The target is a hydrogenase maturation protease from Corynebacterium.

Target sequence: MLRITVLGIGNPIMADDGIGLELLGILKATGPAEGKYDQVELLYVDGGTSGMEVLPDVEDADWLIVLDALAGPGAPGTIHTLIGDQIPRLLQSKLSPHQVGLLDLLSVARLGRNEPTRVAVVGIVAETVTLNVGLSATAESALTSAAETARDLVQEWLDEATTSPASAHDSTKAG

The binder is a helical minibinder of 69 residues.

Starting sequence: SEKQRFADAFQGMIDELGRYSSRQARLLRAWIQEIHRLLEASNDPDDLPLFRSLVEYSQGLVAATIAAQ

Folding the sequences together gives this model.
Amino acid sequence: MLRITVLGIGNPIMADDGIGLELLGILKATGPAEGKYDQVELLYVDGGTSGMEVLPDVEDADWLIVLDALAGPGAPGTIHTLIGDQIPRLLQSKLSPHQVGLLDLLSVARLGRNEPTRVAVVGIVAETVTLNVGLSATAESALTSAAETARDLVQEWLDEATTSPASAHDSTKAG
Amino acid sequence: SEKQRFADAFQGMIDELGRYSSRQARLLRAWIQEIHRLLEASNDPDDLPLFRSLVEYSQGLVAATIAAQ
């Protein structure tokens, strides 16, 4: 069974730090349904604000798509899709304004030899990260395009996994 | 050794966080305990740069967490 996990990370009371959870909500409502597709399982996971507690979800994933607020590069509202080698592996390279973020989770998963074999990030560059419920107008205006990008990626991976079982099995990490 | 220096640093952070009972301090301590366990089990010297980065990053998190108590 190949597991594709879509993980949203963020804090909805810290303005644009809520981007990942907003994207996750849109994908749960409009994207491929969570569940089993033959030899593939698709999961949507709300990672919340403490990334430490989601390490098992990261380690249990074979293919991982992360939805998150980004620190850059580019102007606030910029949408990025980072796949595989485009994602930095060093903790000094900050992708997210979170205290414990994706890079920390991936580093620890790698050290435990449980890193997902395929990882992507879809995110929006944050404008405001302050104590405030709700996204900035800039981040809000990018949500639809970012969600469409993420949904297309989820569908692409789901299609690949269900039509190329041998390739998907080779991508399954040793656990 | 470098591995021993990192192990001592993680243990110091674990001990310091153990002085606090907040949920955030307990979660961070559990996180650092897991990293410490991985370091002790590690036999691959290619992992040391990541462990070094984790020491430095964790020290910052611990300082911020304690300051918030």
């Amino acid at each position: 069974m190949l597991r594709i996990t879509v993980l949203g990370i963020g804090n909805p009371i810290m303005a644009d730090d809520g981007i990942g959870l907003e994207l996750l909500g849109i994908l749960k409502a409009t994207g491929p349904a969570e569940g089993k597709y033959d030899q593939v399982e698709l999961l949507y996971v709300d990672g919340g604000t403490s990334g430490m507690e989601v390490l098992p979800d990261v380690e249990d994933a074979d293919w991982l798509i992360v939805l998150d607020a980004l620190a850059g590069p580019g102007a606030p509202g910029t949408i990025h899709t980072l796949i595989g080698d485009q994602i930095p592996r060093l903790l000094q390279s900050k992708l997210s304004p979170h205290q414990v973020g994706l890079l920390d989770l991936l580093s620890v998963a790698r050290l435990g030899r449980n890193e997902p074999t395929r990882v992507a990030v879809v995110g929006i560059v944050a404008e405001t990260v302050t104590l405030n419920v709700g996204l900035s107008a800039t981040a809000e205006s990018a949500l639809t395009s970012a969600a469409e990008t993420a949904r297309d990626l989820v569908q692409e991976w789901l299609d690949e996994a269900t039509t190329s079982p041998a390739s998907a099995h080779d991508s399954t990490k040793a656990g | 050794s470098e591995k021993q220096r990192f192990a001592d640093a993680f243990q110091g952070m674990i001990d310091e966080l153990g002085r606090y009972s907040s949920r955030q301090a307990r979660l961070l301590r559990a996180w650092i305990q897991e990293i410490h366990r991985l370091l002790e089990a590690s036999n691959d010297p290619d992992d040391l740069p990541l462990f070094r980065s984790l020491v430095e990053y964790s020290q910052g998190l611990v300082a911020a967490t304690i300051a918030a108590q």

The site centres on a target helix carrying D104, S107, V108 and L111, flanked by loops that hold Q99 and R113. A neighbouring helix adds M52, E53 and L55. The binder lays its second and third helices across this mix of nonpolar and charged surface. All structures and outcomes here come from computational prediction, so real binding may differ. Each trial makes its mutations on the best design so far, and mutated positions always belong to the binder.

## Trial 1: F51D and L61I

Both mutations fall on the binder's third helix, where F51 rests against target L111 and L61 against target Q99. Predicted affinity is much lower than for the starting design, and the variant cannot be placed reliably. A charged aspartate beside the nonpolar L111 is a plausible cause, though the isoleucine may contribute.

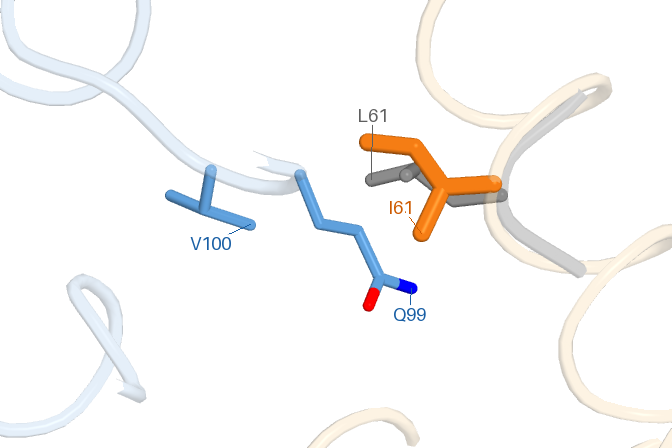
L61I laid onto the earlier pose near target Q99 and V100, with the old side chain gray, the new one orange and target residues blue. Each close-up shows one of several predicted models, with close polar atoms joined by dashes; the text counts only contacts that most of the models share.

## Trial 2: Q24Y and L38N

On the second helix, Q24 has no stable partner, while L38 touches target L111. The pair gives much lower predicted affinity and no dependable binding geometry. Asparagine is close to leucine in size, but its amide needs hydrogen bonds that a leucine side chain cannot supply, which may explain the loss.

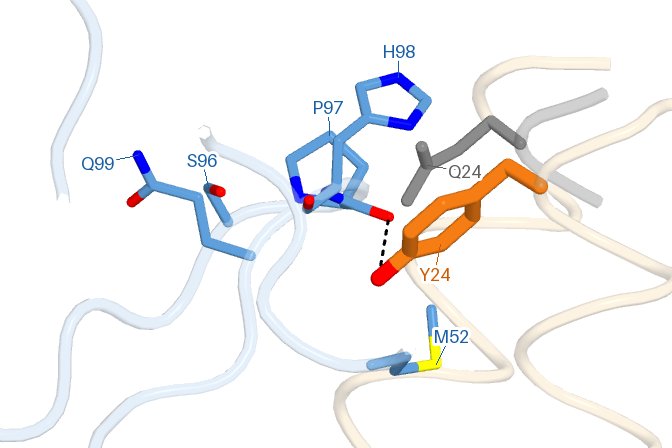
Q24Y beside target M52 and the loop from S96 to Q99.

## Trial 3: L38F and D47F

Phenylalanine replaces two residues that touch target L111, one of which, D47, also forms a salt bridge with target R113. Predicted affinity is far lower, and the new contacts are uncertain. Two rigid rings may crowd L111, and neither can replace the negative charge.

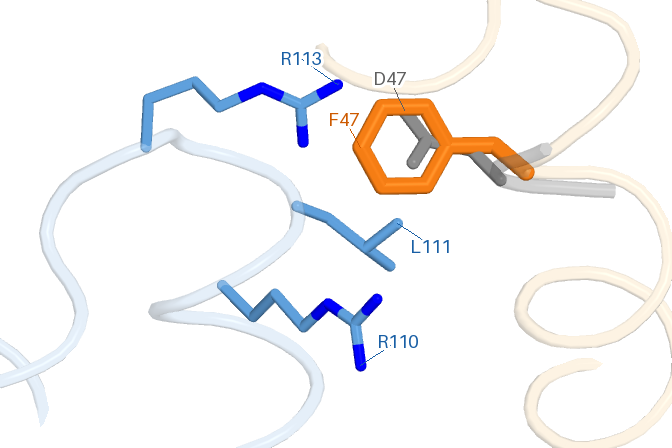
D47F laid onto the earlier pose, with target R110, L111 and R113.

## Trial 4: L27R and F51Y

Binder L27 lies against target E53, and F51 against target L111. With arginine and tyrosine in their places, predicted affinity is lower. Arginine could in principle pair with E53, but the modelled complex is too uncertain to show this. The tyrosine hydroxyl may be poorly suited to its nonpolar surroundings.

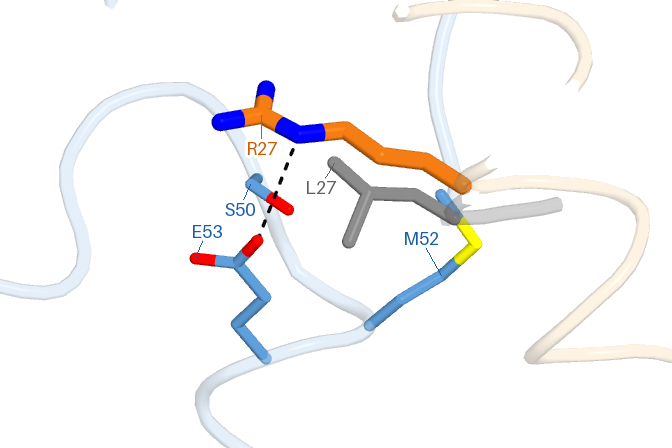
L27R near target S50, M52 and E53.

## Trial 5: L38N and L61I

Two earlier mutations are now combined, altering the leucines that meet target L111 and Q99, respectively. The result is much lower predicted affinity, with no trustworthy placement. Lost nonpolar contact at L111 is again a reasonable suspect, but neither mutation has been tried alone.

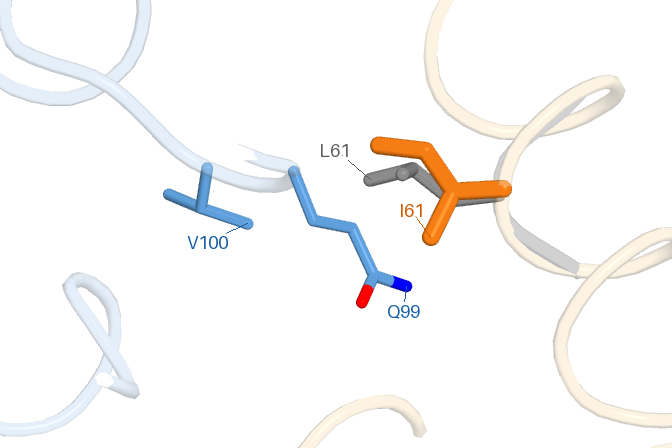
L61I superimposed on the earlier pose, beside target Q99 and V100.

## Trial 6: W31T and S53N

Binder W31 spreads across target M52, L55, V100, D104, L105 and V108, whereas S53 makes no lasting contact. Predicted affinity comes out far lower, and the binder finds no clear position. Threonine is probably too small to cover the largely hydrophobic patch beneath the tryptophan ring.

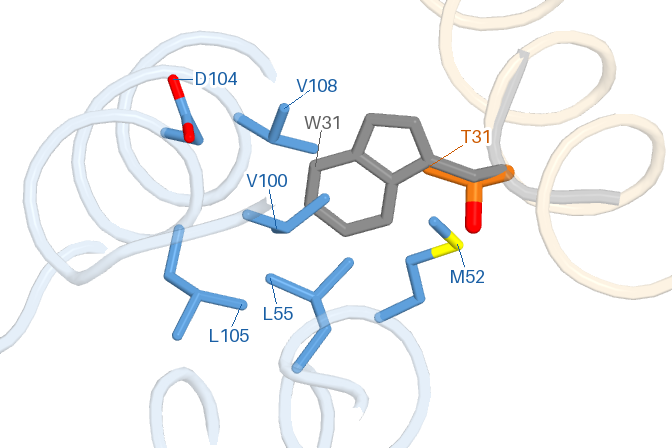
W31T laid onto the earlier pose, among target M52, L55, V100, D104, L105 and V108.

## Trial 7: Q24M, D47A and L61F

Q24 has no regular partner, D47 meets target L111 and R113, and L61 touches target Q99. This combination lowers predicted affinity. Alanine cannot keep the salt bridge to R113, which may account for some of the cost. Without a reliable structure, the roles of the methionine and phenylalanine stay open.

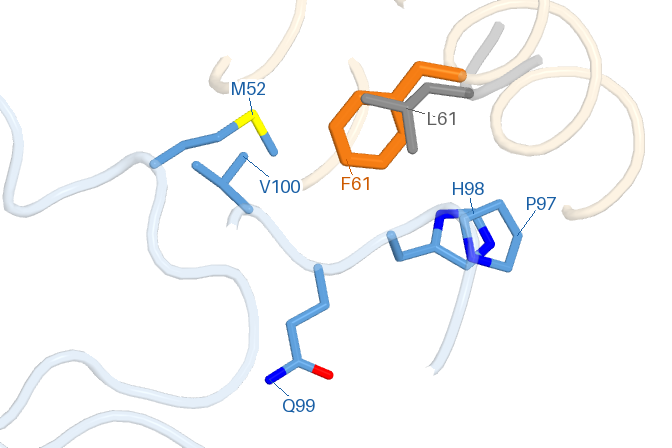
L61F with target M52 and the loop from P97 to V100.

## Trial 8: D47V, L50E and S53L

These positions follow successive turns of the third helix. D47 contacts target L111 and R113, L50 covers target S107 and L111, and S53 is unengaged. Predicted affinity is much lower, with the binding mode unresolved. Removing a salt bridge while putting charge into a nonpolar contact may be more than this end of the interface can absorb.

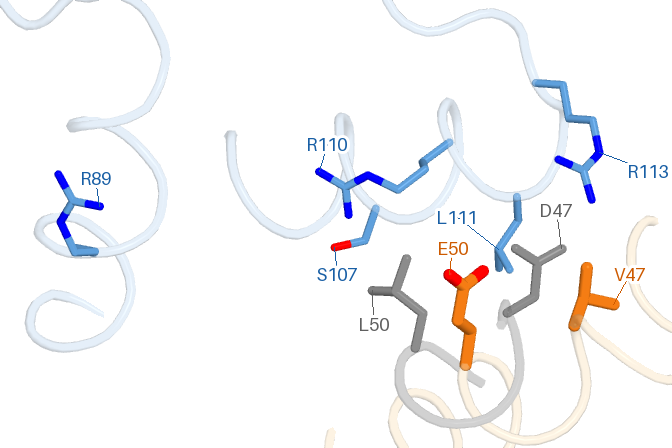
L50E and D47V near target R89, S107, R110, L111 and R113.

## Trial 9: L38S, E56Q and L61A

Small residues replace L38, on target L111, and L61, on target Q99, while E56, which has no consistent contact, loses its charge. Here predicted affinity is far lower, and no convincing complex emerges. Shortening both leucines probably weakens packing at opposite ends of the site.

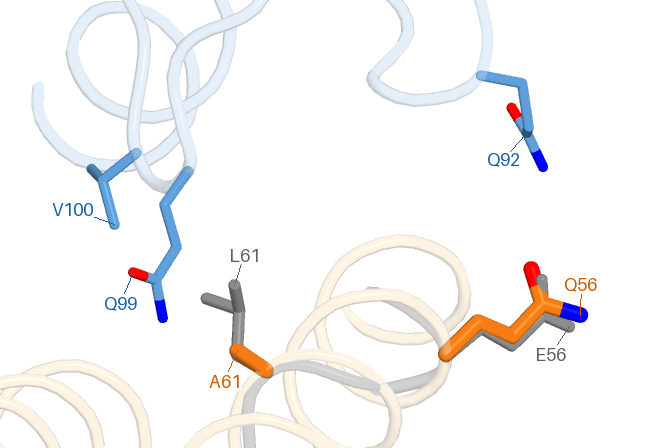
L61A and E56Q laid onto the earlier pose, with target Q92, Q99 and V100.

## Trial 10: S53Y and G60I

Neither S53 nor G60, both on the third helix, holds a steady contact with the target. Predicted affinity is much higher, and this variant replaces the start as the best design so far.

Binder Y53 now lies against target L103 and hydrogen bonds to target D104, while binder Y57 gives up its own bond to D104. The tyrosine appears to reach surface that serine could not. I60 has no stable partner, but replacing a flexible glycine may steady the helix. Either mutation could contribute, and both are carried forward.

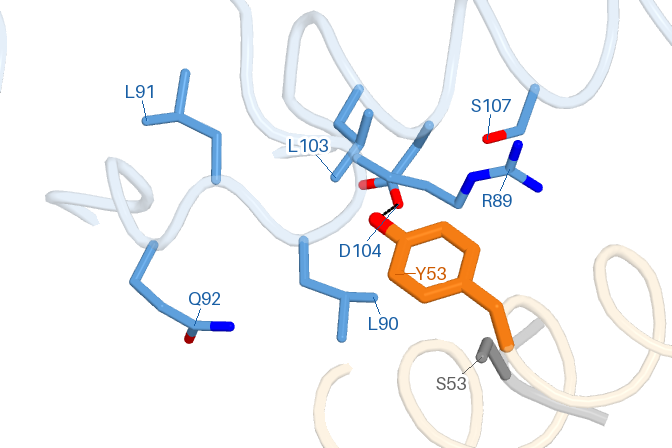
S53Y with target L103, D104, S107 and the stretch from R89 to Q92.

## Trial 11: D47Y and L50Q

In the best design so far, D47 still meets target L111 and R113, and L50 touches target S107, R110 and L111. Replacing both leaves predicted affinity much lower and the binder's position unclear. The likely costs are the missing salt bridge and a polar amide where leucine covered the target helix.

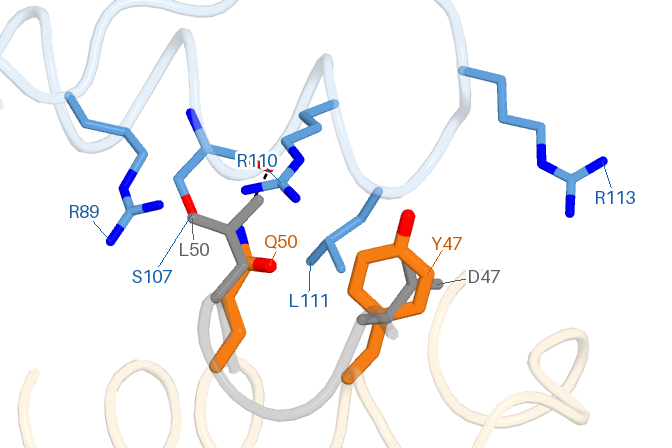
L50Q and D47Y beside target R89, S107, R110, L111 and R113.

## Trial 12: L38S and A64G

L38 sits against target L111, and A64, late in the third helix, against target H98. The variant has far lower predicted affinity and no well-defined interface. Both mutations remove nonpolar contact surface, and glycine may also loosen the helix.

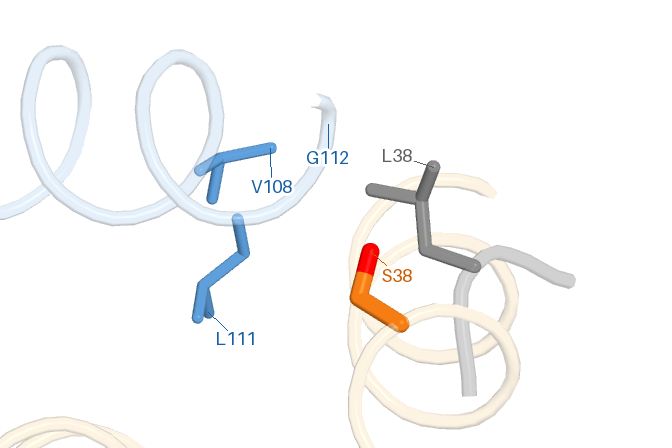
L38S near target V108, L111 and G112.

## Trial 13: R23H, D47W and T65Q

Binder R23 forms a salt bridge with target E53. D47 forms another with target R113 and touches L111, while T65 has no lasting contact. Predicted affinity is much lower, and the new contacts cannot be read with confidence. A bulky, uncharged residue at position 47 is a plausible cause, since every variant so far that lacks this acid has lost ground.

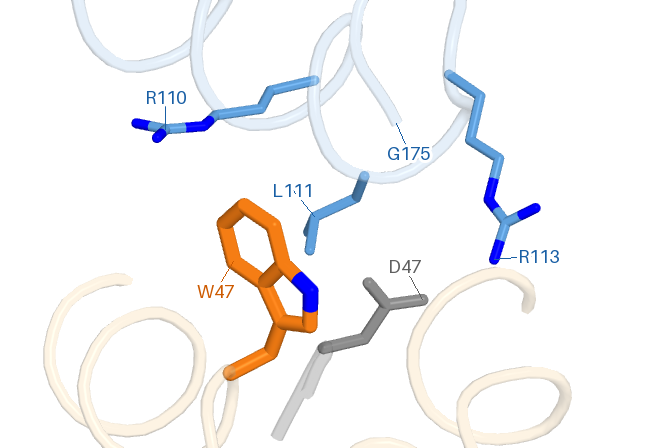
D47W with target R110, L111 and R113.

## Trial 14: L28F, L38V and F51Y

L28 contacts target M52, while L38 and F51 share target L111. Together the mutations give far lower predicted affinity, without a dependable model of the complex. Valine is nonpolar but shorter than leucine and less comfortable in a helix, so shape may matter at position 38 as well as polarity. The two aromatic substitutions could also be responsible.

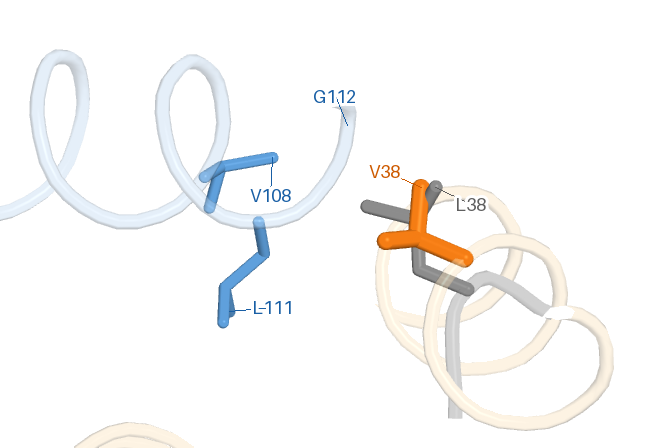
L38V beside target V108, L111 and G112.

## Trial 15: L27K and L50E

Charged residues replace L27, which touches target E53, and L50, which touches target S107, R110 and L111. Predicted affinity is lower.

K27 forms a salt bridge with target E53. Binder E50 pairs with target R110, hydrogen bonds to S107 and still touches L111. Elsewhere, binder Y57 gains hydrogen bonds to target K94 and the P97 backbone, while W31 loses contact with target D104. Charged groups must shed water to pair up, and the new bonds may not repay that cost along with the loss of two leucines.

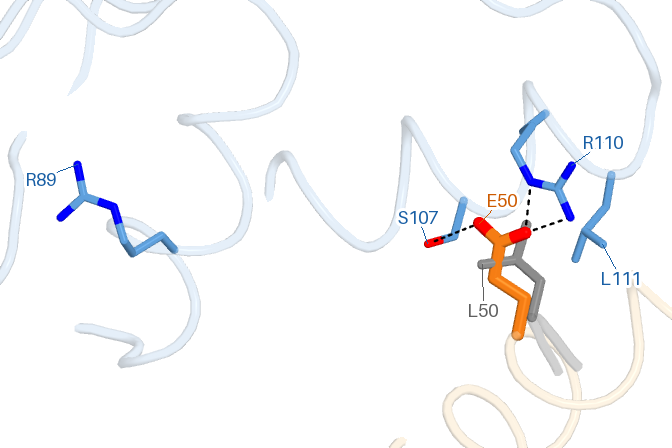
L50E among target R89, S107, R110 and L111.

## Trial 16: R23N, E34K and L61Y

R23 pairs with target E53, E34 on the same helix has no steady partner, and L61 rests on target Q99. These mutations bring much higher predicted affinity, and all three are kept in the new best design so far.

Y61 fits against target H98, Q99, V100 and D104, and hydrogen bonds to K94, D104 and the backbone of Q99. Tyrosine seems well matched to this loop, offering a ring for packing and a hydroxyl that can both donate and accept hydrogen bonds. K34 reaches target L55 and V108, presumably with the nonpolar part of its side chain. N23 makes no stable contact, so the old salt bridge is dispensable here. The contacts point to Y61 as the main contributor, but the trial does not isolate it.

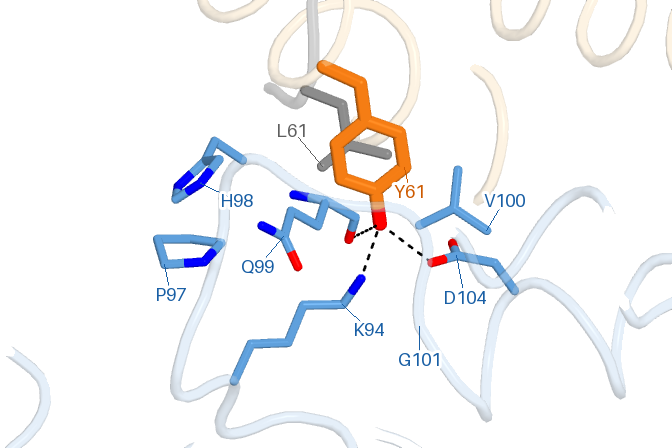
L61Y with target K94, D104 and the loop from P97 to G101.

## Trial 17: W31F and F51V

Smaller nonpolar residues replace W31, on the broad target patch around M52 and V108, and F51, on target L111. Predicted affinity is about unchanged, and the mutations are not carried forward.

F31 keeps the tryptophan's partners except target D104, and V51 still reaches L111. Binder K34 trades its contact with target V108 for a salt bridge to E59, and L38 picks up target G112. Both mutated positions seem to tolerate some shrinkage as long as the hydrophobic contacts survive.

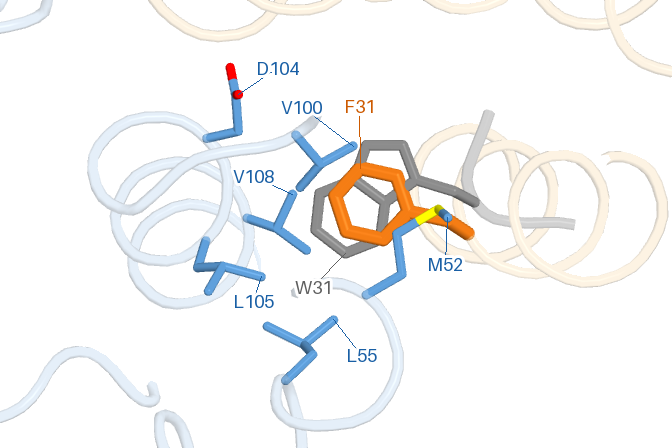
W31F among target M52, L55, V100, D104, L105 and V108.

## Trial 18: D47E and Y61R

D47 meets target L111 and R113, while Y61 holds the network around target K94, Q99 and D104. Predicted affinity is far lower.

E47 preserves the aspartate's contacts. R61 forms a salt bridge with target D104 and keeps Q99 and V100, but loses K94 and H98. Binder D44, L54 and A64 also lose contact with target R113, S107 and H98, respectively, although Y57 gains target L95. A flexible arginine probably fits the loop less well than the ring does, and the longer glutamate may disturb nearby D44.

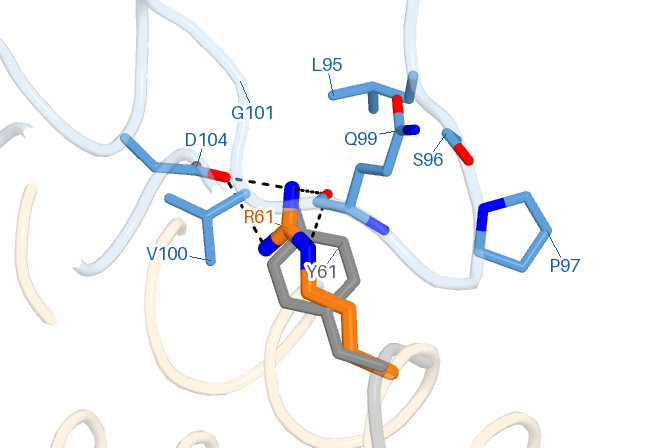
Y61R near target L95, P97, Q99, V100 and D104.

## What the target wants

The best design overall is that of trial 16, which differs from the start by R23N, E34K, S53Y, G60I and L61Y and has much higher predicted affinity.

Final sequence: SEKQRFADAFQGMIDELGRYSSNQARLLRAWIQKIHRLLEASNDPDDLPLFRYLVEYSQIYVAATIAAQ

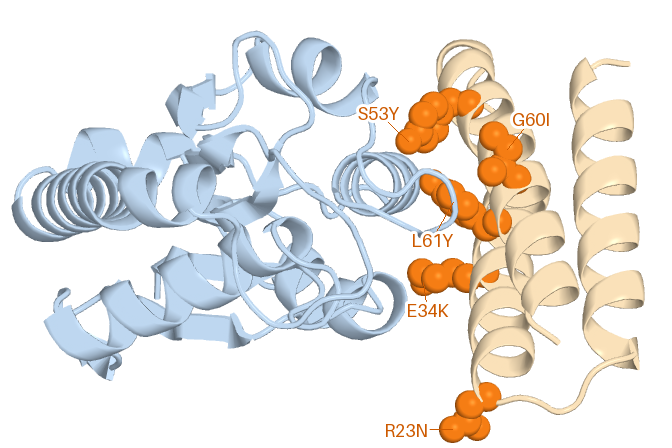
The final complex, with the target pale blue, the binder pale orange and side chains that differ from the start as orange spheres.

The predictions favor a hydrophobic centre. Binder position 31 suits an aromatic ring, tryptophan or phenylalanine, over target M52, L55, V100, L105 and V108, supported by binder L27, L28, K34, I35 and L54. Around target L111, they favor leucine at binder positions 38 and 50 and a nonpolar residue, phenylalanine or valine, at 51.

At one end, the favored design has tyrosines at 53 and 61, which pack against the target and hydrogen bond to its D104, with binder I60 and A64 against target H98. At the other, binder D44 and D47 pair with target R113.

The predictions argue against a small polar residue at 31, replacing leucine at 38, removing the acid at 47, polar or charged residues at 50 and 51, and arginine in place of tyrosine at 61. Added salt bridges do not by themselves ensure higher predicted affinity. Because every trial changes several residues, these preferences for single positions remain inferences.